Engineer: Which surface of the target does this nanobody cover?

Analyst: A largely hydrophobic patch of helices and neighbouring loops, with charged residues around it. The target is an alphaproteobacterial inner membrane channel protein of type IV secretion. All structures and changes in binding here come from computation, not measurement.

Engineer: The target sequence is: MAALTPLKTVEPFVIRVDRATGAVDVARGLSAESGPVQYEEAVSKYFLARYVRAREGYLDAAARENFRLVSILSGPEAQQRWAEQFRGTNPSSPQNLYGPQAEAVASIRTVAFINPEVATVRYRLTVRRAHQSEQSDWIATIRFAYSRAPLTEADRLLNPLGFQVLSYRSDPEVIP

The starting nanobody is: EVQLVESGGGLVQAGGSLRLSCVASGITIENSLMAWYRQPPGNERDWVATILLKATNYADSVKGRFTVSRDNAKNTLYLQMNSLEPEDTATYYCWDFDSRIWGQGTLVTVSS

Folding the sequences together gives this model.
């Protein structure tokens, strides 16, 4: 039985990770063993929270910047779905649902990991319209990974570790 | 009201070393995603290094020569630059990803 002799070493694959994104050093810092690029949970919590705040919050003056941030933190398929959702001709888009006079703020309550690639993010959405404020509780289920693909300089300013949301779904949280 | 203040730049001979500092106020750097950038004379800003918690990352041109670190008690980000070369001449900036704030920069000049 020699099929699993030491053909698997960690060092060669780590060395080939894109140096422009810096995944090489980060991979060495997080794993001394073989496997996909993974970071400690606190690193993923940072990006997951940033993603949910940008995606679920709304302020008209910042809408373009938040659209770009969510896009840069998304993998290609999720990015396409986000762009379709955010399209101005979509009556359900955030800019059409909220408009210039409303504000939505997503306040992160918890980030919990189901496994190294899937997290749940519980957040409270506060929507303010004129002199009224409404709150609702939500749970986002997010599959994510870290890409080794090269980044443009502009993208690196927002996503230096190659964080990517691969699928995203948010549901109302029922609290007894 | 995030403020980042870089220091430690100066004139140095090729092969020398410098340590840059970036003192932060308005944020706690321990949990912040932060980076060093540099702008060579007449050029655009280039990424140098990134740090978040224990994760660090470097541009190929400085890897092995530069080290990013922080001192949480002083709320200060550092860039240790060794084996400096004339092409390292630039104004060096620290960057905070969350607030999207730059410092004012510190000039490093490396003479041959």
């Amino acid at each position: 039985m020699a099929a699993l002799t030491p053909l698997k070493t960690v060092e060669p694959f780590v060395i080939r990770v894109d140096r422009a994104t810096g995944a090489v050093d980060v991979a060495r810092g997080l794993s001394a063993e073989s496997g996909p690029v993974q970071y400690e949970e606190a690193v993923s919590k940072y990006f997951l929270a940033r993603y949910v705040r940008a995606r679920e919050g709304y302020l008209d003056a910042a809408a373009r910047e938040n659209f770009r941030l969510v896009s840069i933190l998304s993998g290609p398929e999720a990015q396409q779905r986000w762009a379709e959702q955010f399209r101005g001709t979509n009556p359900s888009s955030p800019q059409n649902l909220y408009g210039p006079q409303a504000e939505a703020v997503a306040s992160i309550r918890t980030v919990a990991f189901i496994n190294p690639e899937v997290a749940t993010v519980r957040y409270r959405l506060t929507v303010r319209r004129a002199h009224q404020s409404e709150q609702s509780d939500w749970i986002a289920t997010i599959r994510f990974a870290y890409s080794r693909a090269p980044l443009t300089e502009a993208d690196r300013l927002l996503n230096p570790l190659g964080f990517q949301v691969l699928s995203y779904r948010s549901d109302p949280e029922v609290i007894p | 009201e995030v403020q980042l203040v870089e220091s430690g730049g100066g004139l140095v001979q090729a092969g020398g070393s410098l340590r840059l500092s970036c003192v932060a106020s308005g944020i706690t750097i321990e949990n912040s995603l932060m980076a060093w950038y540099r702008q060579p004379p007449g050029n655009e800003r280039d990424w140098v290094a990134t740090i978040l918690l224990k994760a660090t990352n470097y541009a190929d041109s400085v890897k092995g020569r530069f080290t990013v670190s922080r001192d949480n008690a002083k709320n200060t980000l550092y860039l240790q630059m060794n084996s400096l070369e004339p092409e390292d001449t630039a104004t060096y900036y620290c960057w905070d990803f969350d607030s999207r704030i730059w410092g004012q920069g510190t000039l490093v000049t490396v003479s041959s």

Numbering runs sequentially along each chain, with no antibody scheme. How do they meet?

Analyst: The binder's CDR2 lies against target Y39, A42, V43 and Y46. Its CDR3 and framework gather around target L157, and its D98 forms a salt bridge with target R50. This design is the first baseline.

Engineer: What does T50I+N57H do in the binder's CDR2?

Analyst: It scores level with the baseline and is not kept. I50 adds target L161 to threonine's contact with P160, and H57 meets Y39 and L161, where asparagine only grazed the target. But the pose shifts and binder L33, W47 and L53 each lose a contact, so gains and losses may cancel.

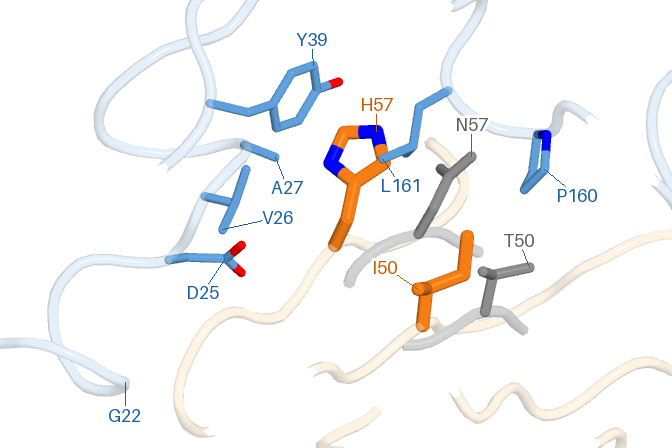
T50I+N57H near target Y39, P160 and L161, with old side chains gray, new ones orange and target residues blue. Only one of the repeated predictions is pictured each time, with dashes for its possible hydrogen bonds; a bond that most other predictions lack is treated as absent in the text.

Engineer: And Y58F, also in CDR2?

Analyst: The modelled interface is about as good as before, so the baseline stays. Tyrosine only brushes target D25, and phenylalanine makes no steady contact in a shifted pose. The hydroxyl seems dispensable.

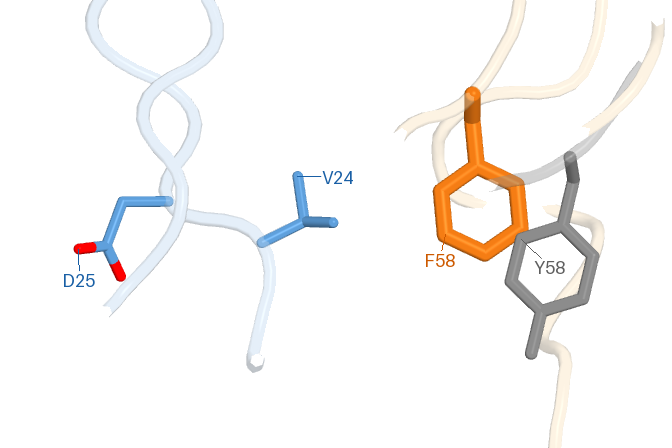
Y58F beside target V24 and D25.

Engineer: What about W95L in CDR3?

Analyst: That variant underperforms in silico and is dropped. Tryptophan both rests against target L157 and hydrogen-bonds to its backbone. Leucine is smaller and has no side-chain donor, which may explain why the variant cannot be placed reliably.

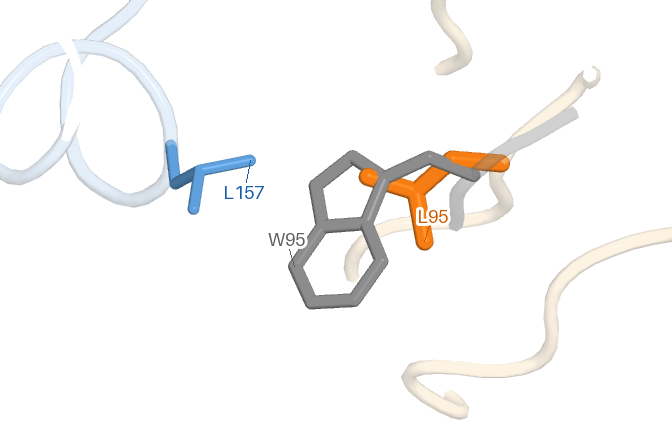
W95L beside target L157.

Engineer: How does T50V fare?

Analyst: Predicted binding holds steady, and T50 stays. Valine has nearly the shape of threonine and touches the same target residue, P160, suggesting that this contact needs no hydroxyl.

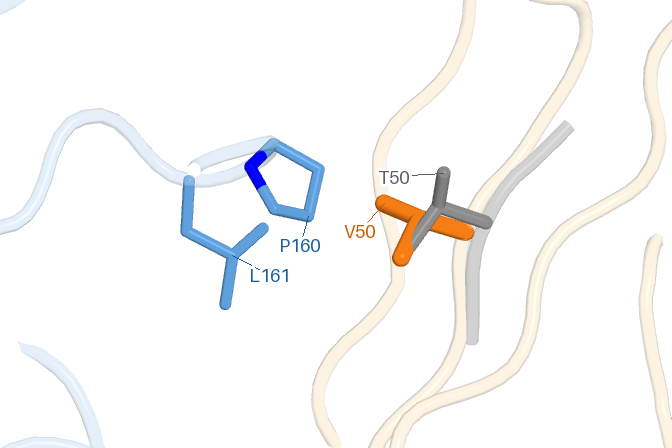
T50V near target P160 and L161.

Engineer: What happens with L53V in CDR2?

Analyst: It scores on a par with the baseline, which stands. The shorter side chain still reaches target A42 and V43, although the pose moves and binder W95 loses its hydrogen bond to target L157.

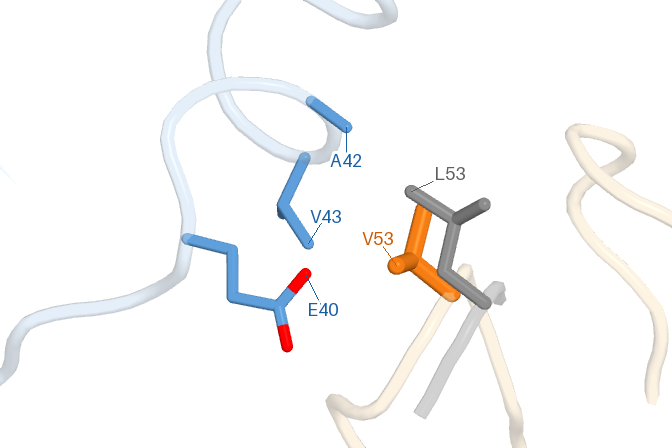
L53V near target E40, A42 and V43.

Engineer: And L53F?

Analyst: The modelled interface improves, making this the new baseline. Phenylalanine meets the same target A42 and V43, while the backbone of binder K54 gains a hydrogen bond to target E40. The broad ring may cover these small nonpolar residues better than leucine or valine, and help seat the loop.

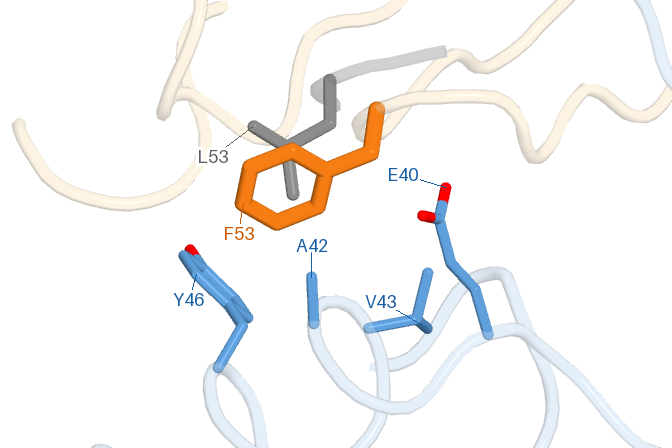
L53F near target E40, A42, V43 and Y46.

Engineer: What does L52I do next door?

Analyst: By the model it is less likely to bind, so L52 stays. Leucine touches target V43, Y46 and F47, whereas isoleucine misses F47. The pose shifts: binder D98 gains a hydrogen bond to target Y46, but the new K54 bond goes, as does binder A55's contact with target Y39. Branching nearer the backbone probably fits this spot less well.

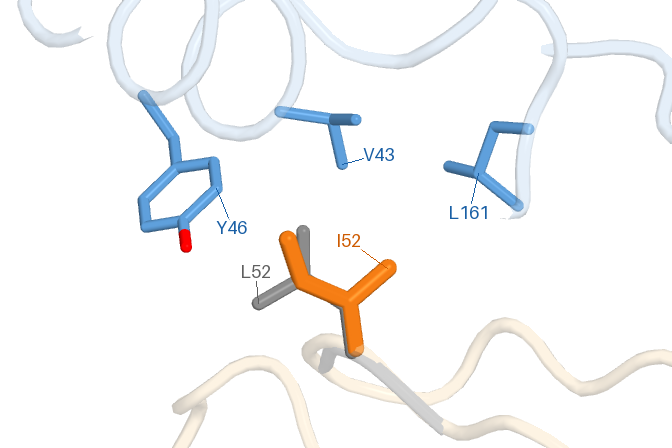
L52I near target V43, Y46 and L161, with the old binder laid onto the new pose.

Engineer: How does Y58F do now that the baseline has F53?

Analyst: It again makes no appreciable difference in silico and is set aside. Neither ring holds a steady contact with the target.

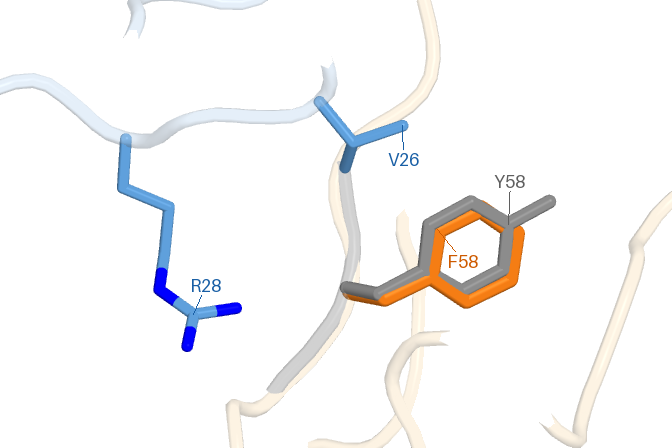
Y58F near target V26 and R28, with the old binder superimposed on the new pose.

Engineer: What about A55V+F97V, spanning CDR2 and CDR3?

Analyst: The pair scores above the baseline and replaces it. V55 keeps alanine's contact with target Y39 and offers more nonpolar surface. V97 keeps the backbone hydrogen bond to target R50 and the contact with L158, but gives up L157 and P160. The pose shifts and binder K54 loses its bond to target E40. These contacts do not explain the gain, and neither edit can be credited alone.

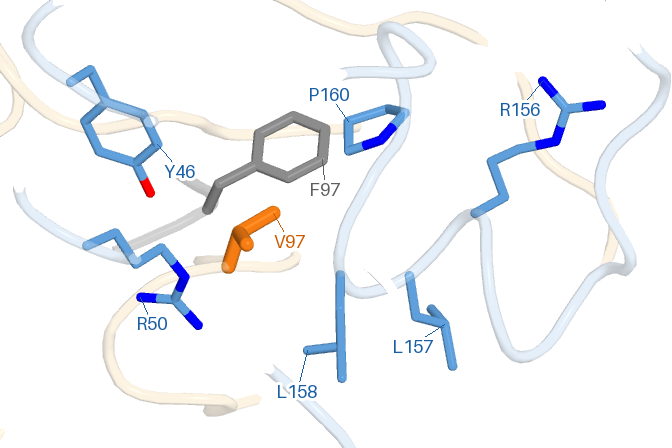
F97V near target R50, L157, L158 and P160.

Engineer: And L52Y+R100H?

Analyst: The modelled interface deteriorates sharply, and both edits are discarded. In the baseline, L52 nestles against target V43, Y46 and F47, while R100 in CDR3 touches target L158 and sits near the like charge of R50. The variant has no dependable pose. Tyrosine may be too bulky or histidine too short, but their effects cannot be separated.

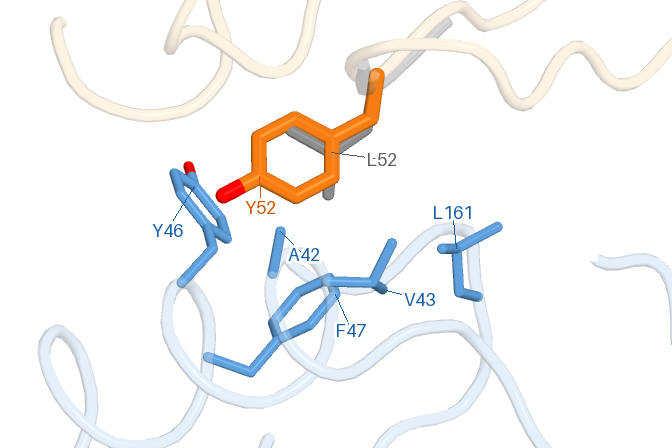
L52Y near target V43, Y46 and F47, with the variant laid onto the earlier design's pose.

Engineer: What does R100G do by itself?

Analyst: It scores far below the baseline, so R100 stays. Glycine removes a possible repulsion from target R50, but also the contact with L158, and where the binder sits becomes uncertain. Arginine's long side chain may be worth more than its charge costs, or glycine may make CDR3 too flexible.

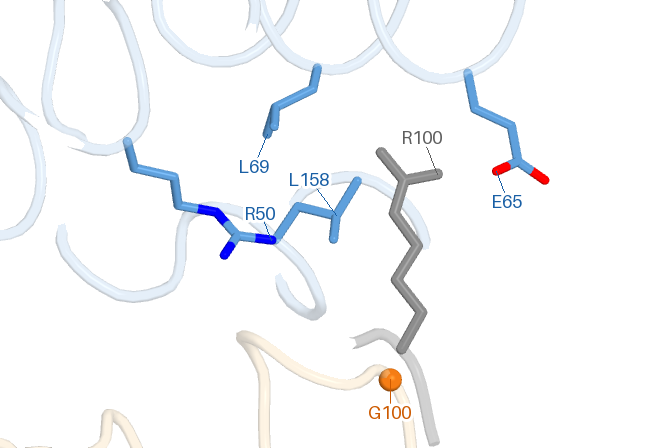
R100G near target R50, E65, L69 and L158.

Engineer: How about N57I in CDR2?

Analyst: It outperforms the baseline in silico and is carried forward. Asparagine only skims target L161, while isoleucine settles against it, plausibly because two aliphatic side chains bury each other well. Histidine also reached L161 without a gain, though alongside T50I on an earlier baseline. The pose shifts, bringing binder R100 near another positive charge, target R68.

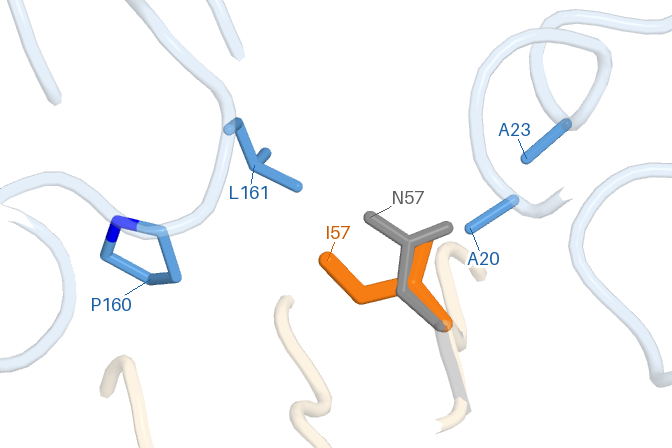
N57I near target A23, P160 and L161, with the old binder overlaid on the new pose.

Engineer: And Y58R?

Analyst: By the model it is about equally likely to bind, and Y58 remains. In a shifted pose, arginine forms a salt bridge with target D25, where tyrosine had no steady partner. A charge pair at the rim may barely repay the cost of shedding water.

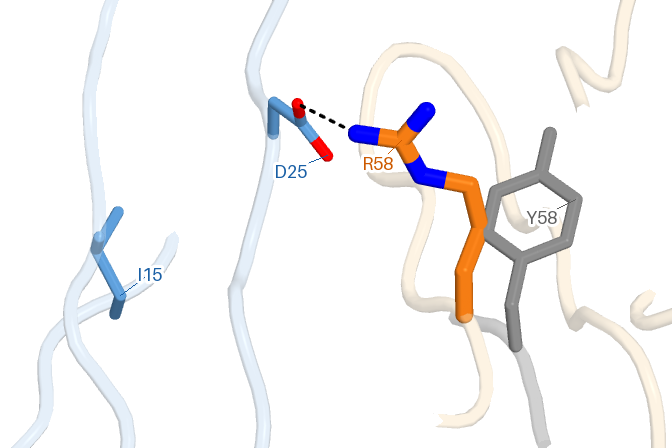
Y58R near target I15 and D25.

Engineer: What comes of T50I+W95F?

Analyst: It underperforms badly in silico and is not adopted. I50 touches target P160 as threonine does. F95 still lies against target L157 but cannot hydrogen-bond to its backbone, and the shifted pose brings binder D46 near the like charge of target E153. Given W95L, losing tryptophan is the likelier cause, though this pair does not isolate it. L53V lost that bond at no evident cost, so the indole's size may matter too.

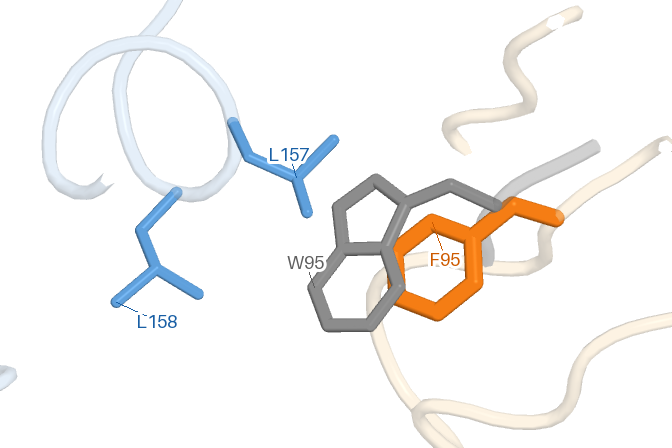
W95F near target L157 and L158.

Engineer: What about V55I+R100L?

Analyst: The model rates it much less likely to bind, and the baseline stands. V55 by now touches target F13, Y39 and L161, but I55 keeps only Y39. L100 avoids the like charge of target R68, yet merely grazes L158, which arginine contacts well. The pose shifts, and binder F53 reaches target Y46 without making up the loss. Either edit could be responsible.

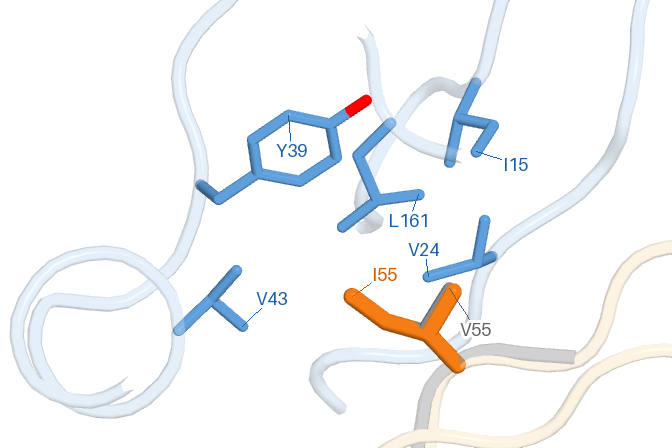
V55I near target Y39, V43 and L161, with the old binder laid onto the new pose.

Engineer: Which design is best overall?

Analyst: The one carrying L53F+A55V+N57I+F97V. It scores far above the start, with a confidently predicted interface.

Its sequence is: EVQLVESGGGLVQAGGSLRLSCVASGITIENSLMAWYRQPPGNERDWVATILFKVTIYADSVKGRFTVSRDNAKNTLYLQMNSLEPEDTATYYCWDVDSRIWGQGTLVTVSS

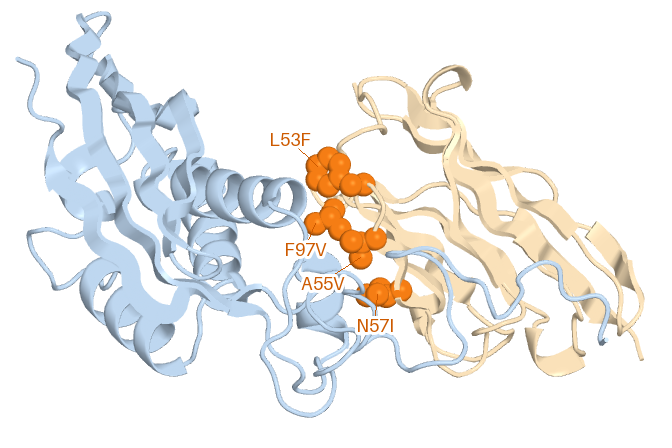
The whole final complex, with the target pale blue, the binder pale orange and side chains that differ from the start as orange spheres.

Engineer: So what does this target want from a binder?

Analyst: The predictions favor closely fitted nonpolar side chains in CDR2: leucine at 52 against target V43, Y46 and F47, phenylalanine at 53 over A42 and V43, and isoleucine at 57 against L161. Valines at binder 55 and 97 are favored as a pair, meeting target Y39 and L158 respectively.

They also favor keeping tryptophan at 95 on target L157 and arginine at 100 on L158, despite the positive charge nearby. Binder D98 pairs with target R50 and Y46, and L33, Y37, W47 and W102 add nonpolar contacts, though none of these is varied. Position 50 accepts threonine or valine, and 58 shows little preference among the residues tried.

By the model, avoid shrinking 95, changing leucine's shape at 52, or shortening 100, since every such variant falls below its baseline, some with a second edit present.